# Shaping a minibinder against an AAA domain-containing protein

A tryptophan on one helix of the target, an AAA domain-containing protein from *Roseibium album*, offers a binder both a broad ring to lean on and a hydrogen-bond donor. Facing it is a helical minibinder of 72 residues. All structures and binding outcomes here come from a computational model, not from measurement.

Target sequence: MKLVFIHGAPATGKLTTARALLRAVPGRLFDNHVAIDVAQTVFDFGAPGFWELVHTVRCSVVEAAAKHDIPMLVTTYCYSASDRLQFEDLAAIMHKCHGEILPVHISCDRKEVLSRLGNSERAQRGKITTEQSLDEFNSIFVPAPAPRPNCLMLDSGVATADEMAATVVSRFGLCTSEKQSGR

Starting binder: MERVERVLRALAQVYLDQGDLKGYAELSKFAEWLRRRYAAAGEEDKAAVLAKIEDDLSHNLKNSLDYRFSGQ

Structure prediction before any mutation:
């Protein structure tokens, strides 16, 4: 199995890029919210034990998919350096199952983040709509690329989701639904 | 230590629900300061509780915002 690990800060276009990739390459989607939704059946959001269950669900889904011949799983992850051990657990599962982890880090510049925050219907209900609020967010959360030399670095401020998906396909040699091995 | 944990988590949740990132950041920094104080005093079990609170507050904030910006 190939695990495409699309990661980055909120509002960088992770899910949009994951969906664009899956239009081009056969696979399954396991976005950031699915494991969170499972954990919310037992815990209030962020209660003690919540993030441990989220991580357990992520590992279980990835292992089951890898063991049962799912050719590609695309996941989205709100990753920071504090998640390094969680990333290494996923990478170890992929290694054990003779698969690959394909890390894709998506970032965008500060002006684009502020624009997306100001235009989102959900952000209009929240209060992160100013440069000051973004600075306060960044004082707590520092996005980082996954610690792998094959990590693909994308900028959603200068590329569309379709362009980023095409780069993922090219960089990792993914087989599109139109592409047939002639031999 | 249970009462301190309950109060910190409750206040953090109030700030998160209100979208008060300044208050949330100040609570996170306070938890860090208190952890360092307990560690310096050799209170390792109390420092570990606060380290877990700091980690949970970080996960709560970033994933709450990611939930709000689904599809972006």

The binder's third helix supplies most of the interface, passing the target's W51 and reaching its K14 and F137. Each variant is built on and compared with the working design, the best so far.

## Variant 1: L21I

L21I yields a binder predicted to grip the target about as firmly as the starting design. Leucine, in helix 2, rests against the target's I128 and S133, whereas isoleucine meets E136 and F137. One patch of packing seems to substitute for another, and the working design keeps leucine.

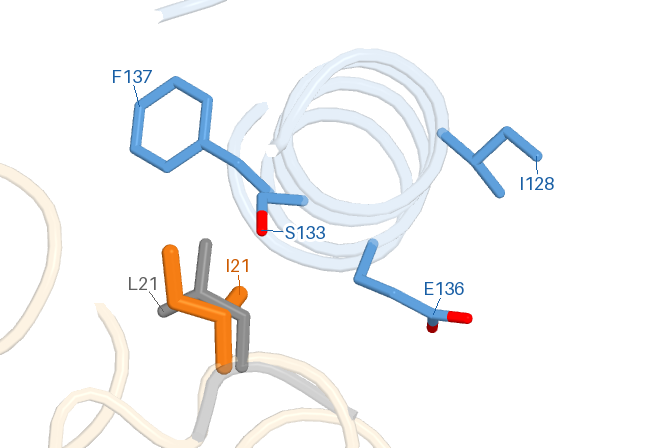
L21I beside target I128, S133, E136 and F137, with the old side chain gray, the new one orange and target residues blue. In every panel, a dashed line is a polar contact in that particular model; the description keeps to bonds found in a majority of the models.

## Variant 2: K22Y, S28D, K62M

This variant is predicted to leave the binder far less able to bind. In helix 2, K22 contacts the target's E136 and S28 grazes its I140. In helix 3, K62 forms a salt bridge with target D83 and hydrogen bonds to S80 and the C78 backbone. Methionine lacks the charged amino group behind those bonds, a plausible cause, but the changes come together and no reliable pose emerges. All are discarded.

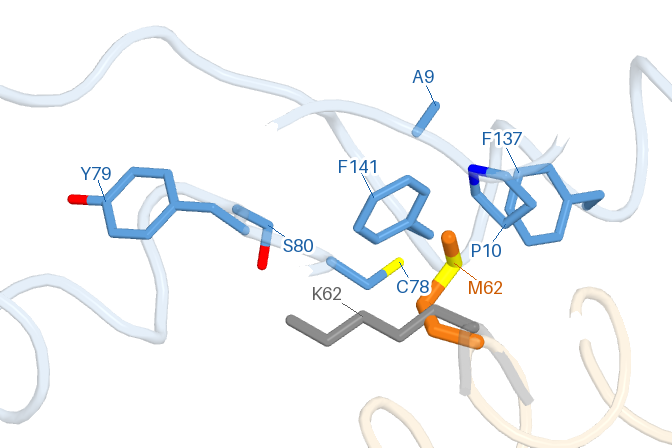
K62M overlaid on the earlier pose, near target C78, S80, F137 and F141.

## Variant 3: L21S, Y24R, D66E

In the model, these changes appear highly detrimental to binding, and none is kept. L21 and Y24 lie against the target's I128 and I140 respectively, nonpolar surfaces probably less suited to serine and arginine. D66, in helix 3, pairs with target K14 and hydrogen-bonds to N32 and H33. Glutamate preserves the charge but may overreach these partners. Without a dependable structure, both explanations remain inferences.

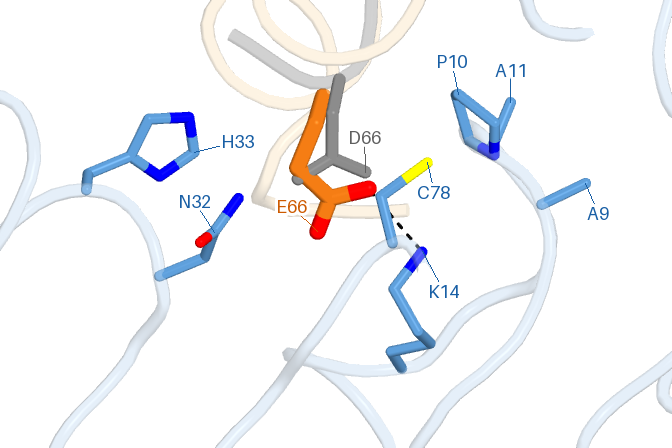
D66E among target P10, K14, N32 and H33.

## Variant 4: R9H, L61M, L65F

Under this variant, interaction with the target is expected to be disfavoured. H9, in helix 1, retains the contact with target P48, and M61 still meets target F137 and I140. F65 keeps leucine's contacts with target P10 and F137 but loses I128, while binder Y24 leaves target I140. The ring may fit this part of helix 3 poorly, though its effect is not isolated. The working design stands.

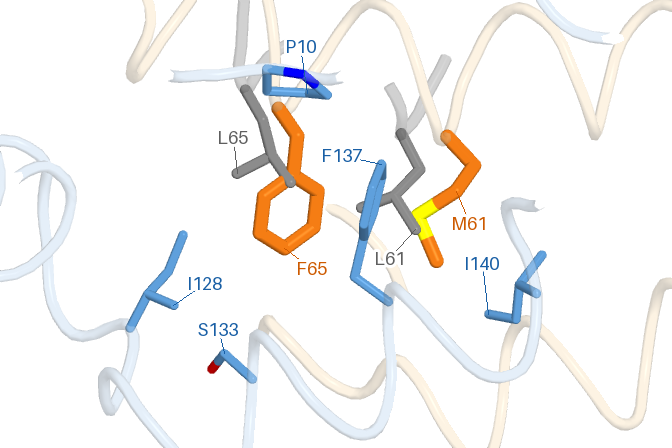
L65F and L61M with target P10, I128, F137 and I140.

## Variant 5: K52Q, N60Y, Y67L

When these helix 3 changes are applied, binding is predicted to weaken, so they are set aside. Beforehand, K52 forms a salt bridge with target E52, N60 hydrogen-bonds to target W51, and Y67 touches target H33 and I36 while bonding to D37. Each change puts a polar interaction at risk, but the variant cannot be placed with confidence, and which matters is unclear.

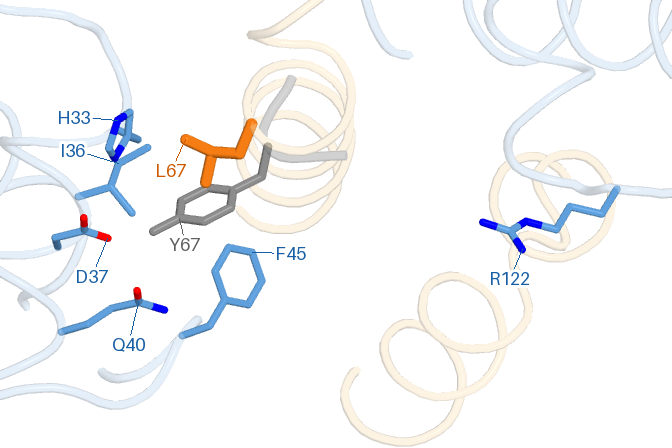
Y67L near target H33, I36 and D37.

## Variant 6: S58G, L61Q, S64I

These changes yield a binder expected to grip far less firmly, and its pose is uncertain. In the working design, S58 brushes target I140, L61 covers F137 and I140, and S64 sits against target F45. Glutamine may be too polar for its nonpolar neighbours, glycine may loosen helix 3, and isoleucine may crowd F45. None carries forward.

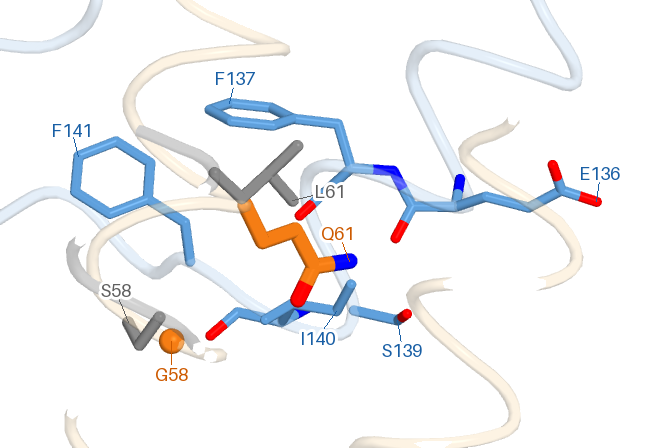
L61Q and S58G overlaid on the earlier pose, beside target F137 and I140.

## Variant 7: Y67L

Y67L alone is predicted to leave the binder better able to bind. Leucine preserves the packing against target H33 and I36 and gives up the hydrogen bond to D37. A compact nonpolar side chain seems sufficient here, perhaps because water competes for that bond. Y67L joins the working design. The setback in variant 5 therefore probably involves K52Q, N60Y or both, showing how a group can hide a useful change.

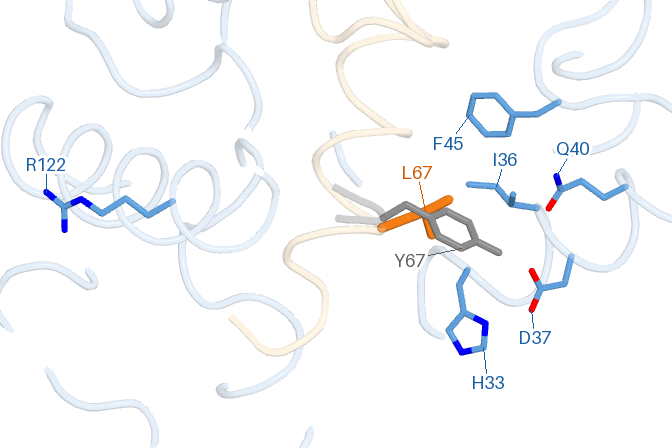
Y67L with target H33, I36, D37 and Q40.

## Variant 8: Q18R, S58E, F69Y

Together, these changes appear beneficial to predicted binding. S58 hydrogen-bonds to the backbone of target I140, whereas the longer E58 rests on I140 and bonds to S80 and S82. Y69 keeps phenylalanine's contacts with target A11, L117 and S120 and adds a hydrogen bond to the L117 backbone. Position 18, in helix 1, has no lasting contact either way. The new bonds may explain the gain, although no single change can claim it. All three are adopted.

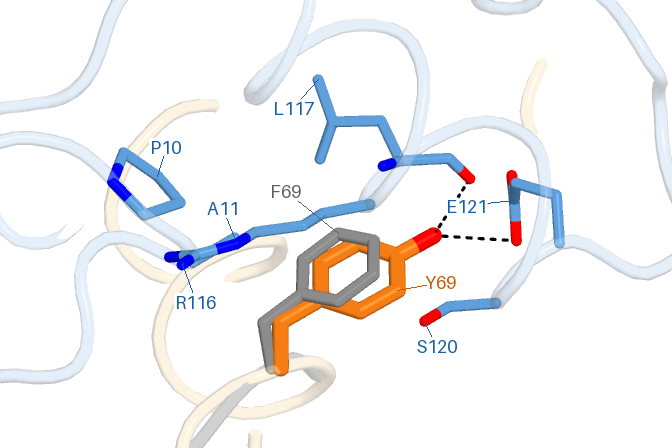
F69Y beside target A11, L117 and S120.

## Variant 9: R18H, K22E, Y69F

Under this variant, the modelled interaction is strongly disfavoured, and no trustworthy pose results. K22 lies against target E136, so glutamate could introduce repulsion. Y69F removes the hydroxyl that bonds to target L117, while R18 has no steady contact to lose. The charge reversal is a reasonable but unproven suspect, and the working design is unchanged.

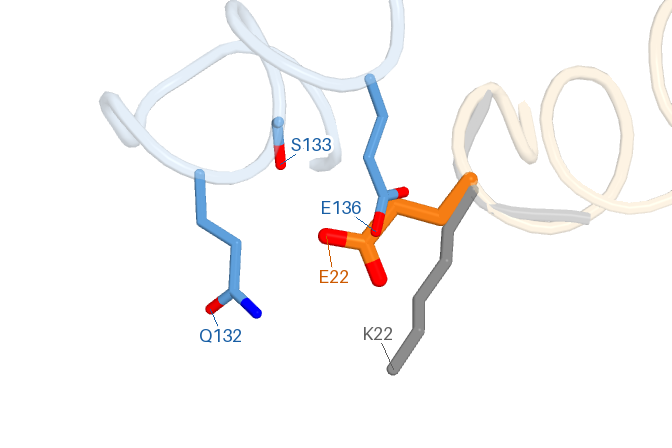
K22E overlaid on the earlier pose, near target Q132, S133 and E136.

## Variant 10: K22R

When K22R is applied, computed binding weakens sharply. Arginine loses lysine's contact with target E136 and finds no stable replacement. The binder also shifts, breaking the salt bridge between its K52 and target E52. Positive charge alone is evidently insufficient at position 22, where lysine's slimmer tip may matter. Lysine stays.

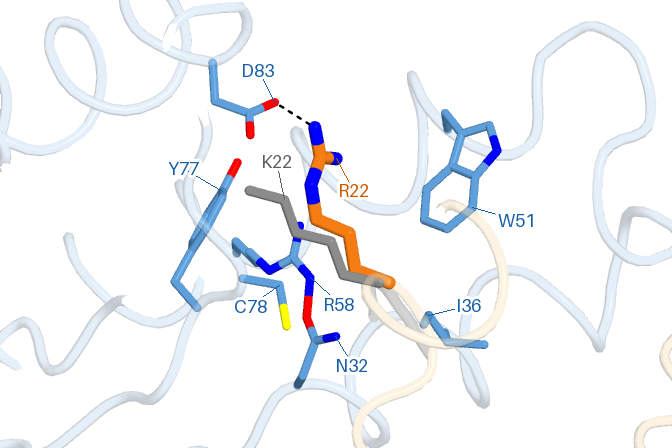
K22R, with the earlier binder overlaid on the new pose and target N32, I36, W51 and D83 drawn.

## Variant 11: D17N, N63D, S64G

These changes yield a binder predicted to hold the target much less firmly, and they are dropped. D63 keeps asparagine's hydrogen bond to target N32 and its packing against I36 and W51. G64 only skims target F45, N17 loses a faint contact with target R125, and binder N60 leaves target G46. These modest differences do not explain so large a fall. Burying a charge at position 63 or destabilising the helix with glycine might.

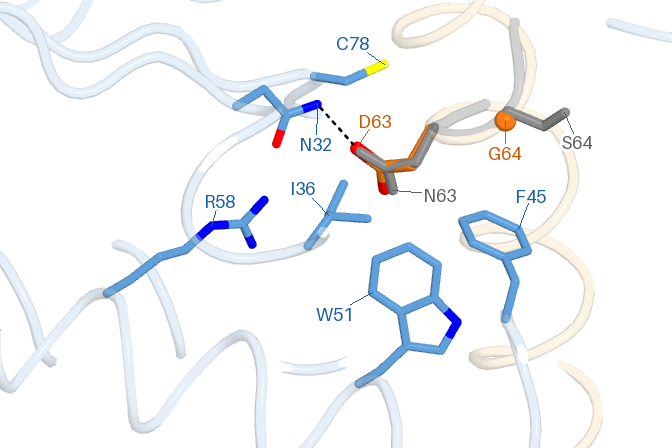
N63D and S64G among target N32, I36, F45 and W51.

## Variant 12: R9Y, N60S, Y69F

This variant is expected to leave the binder better able to bind, and it becomes the working design. Y9 replaces arginine against target P48, and aromatic rings often pack well on proline. S60 keeps the hydrogen bond to target W51 but no longer touches G46. F69 retains its packing without the bond to target L117, which thus seems dispensable. Elsewhere, binder L16 gains target F45 and L21 regains S133, while K62 loses its bond to the target's C78 backbone. The credit belongs to the set.

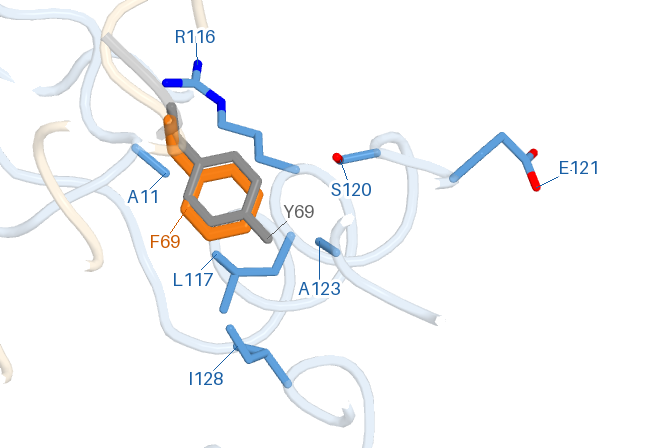
Y69F near target A11, L117 and S120.

## Variant 13: Q13L, L61M, L65F

These changes appear severely detrimental to modelled binding and are not retained. Q13, in helix 1, scarcely reaches target F45, whereas L61 and L65 both lie against target F137. The new contacts cannot be assigned reliably. However, L61M and L65F also occur in variant 4, so the two setbacks suggest that this patch prefers the leucine pair.

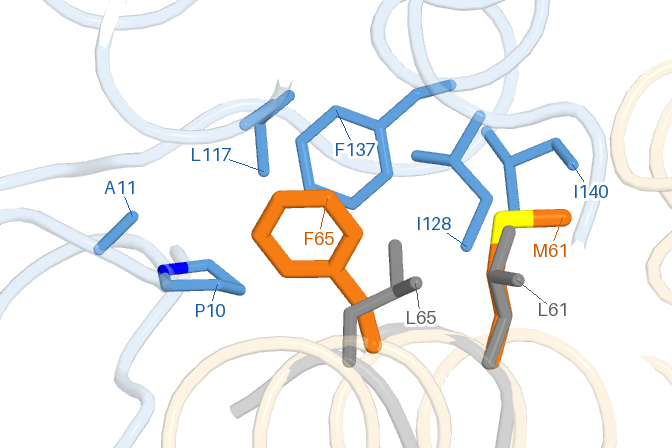
L65F and L61M overlaid on the earlier pose, with target P10, I128, F137 and I140.

## Variant 14: Q13F, D56L, F69L

Under this variant, interaction is predicted to be heavily disfavoured, so the working design stands. D56 touches target W51 close to the like-charged E52, making leucine look reasonable. Yet F69L removes the ring that meets target A11, L117 and S120, and Q13F adds bulk near target F45. With no credible pose, the loss cannot be traced to one change.

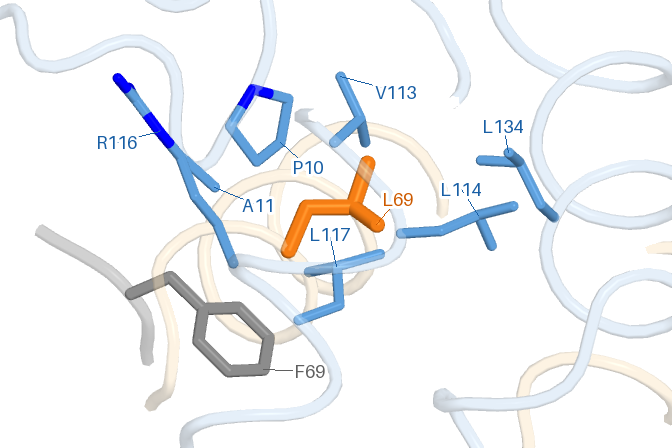
F69L overlaid on the earlier pose, near target P10, A11 and L117.

## Variant 15: S64A

When S64A is applied, predicted binding persists essentially unchanged. Alanine rests against target F45 as serine does, suggesting that a small side chain suffices and the hydroxyl adds little. The working design keeps serine.

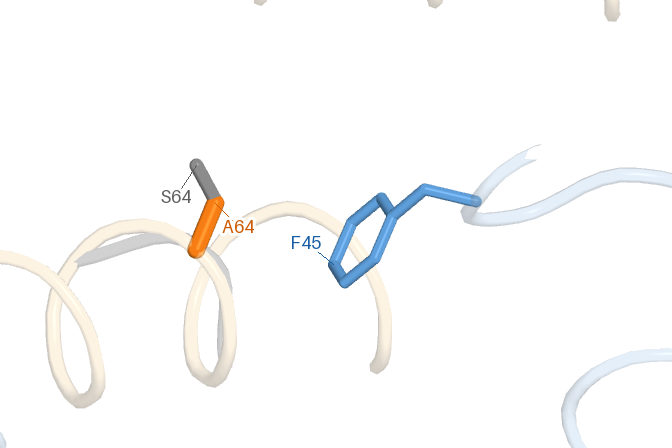
S64A beside target F45.

## The final design

The best design is variant 12, which differs from the start by R9Y, Q18R, S58E, N60S and Y67L. Its interface is modelled with confidence, and its predicted binding is far better than the starting binder's.

Final sequence: MERVERVLYALAQVYLDRGDLKGYAELSKFAEWLRRRYAAAGEEDKAAVLAKIEDDLEHSLKNSLDLRFSGQ

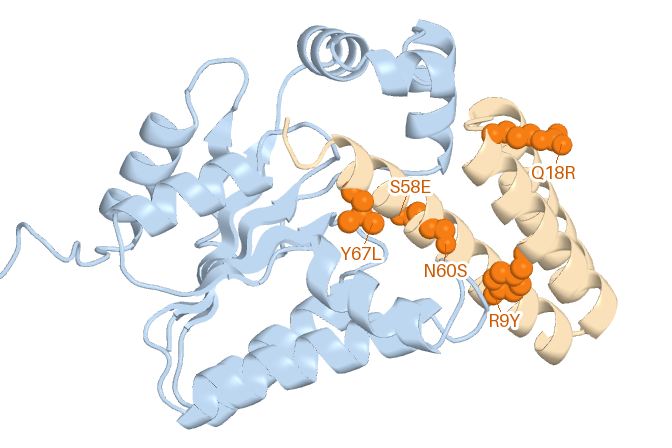
The final complex, with the target pale blue, the binder pale orange and side chains that differ from the start as orange spheres.

## What this target wants

The predictions favour a third helix that combines polar anchors with compact nonpolar packing. Binder K62 and D66 pair with target D83 and K14, neutral N63 bonds to target N32, S60 to target W51, and E58 to target S80 and S82. Leucines suit binder positions 61, 65 and 67, phenylalanine or tyrosine suits 69, and serine or alanine suits 64. On the other helices, the predictions favour lysine at 22 and accommodate tyrosine at 9 and leucine or isoleucine at 21.

The clearest change to avoid is K22R. Evidence from grouped changes also counts against reversing the charge at 22, altering K62, N63 or D66, replacing the leucines at 61 and 65, and introducing glycine into helix 3.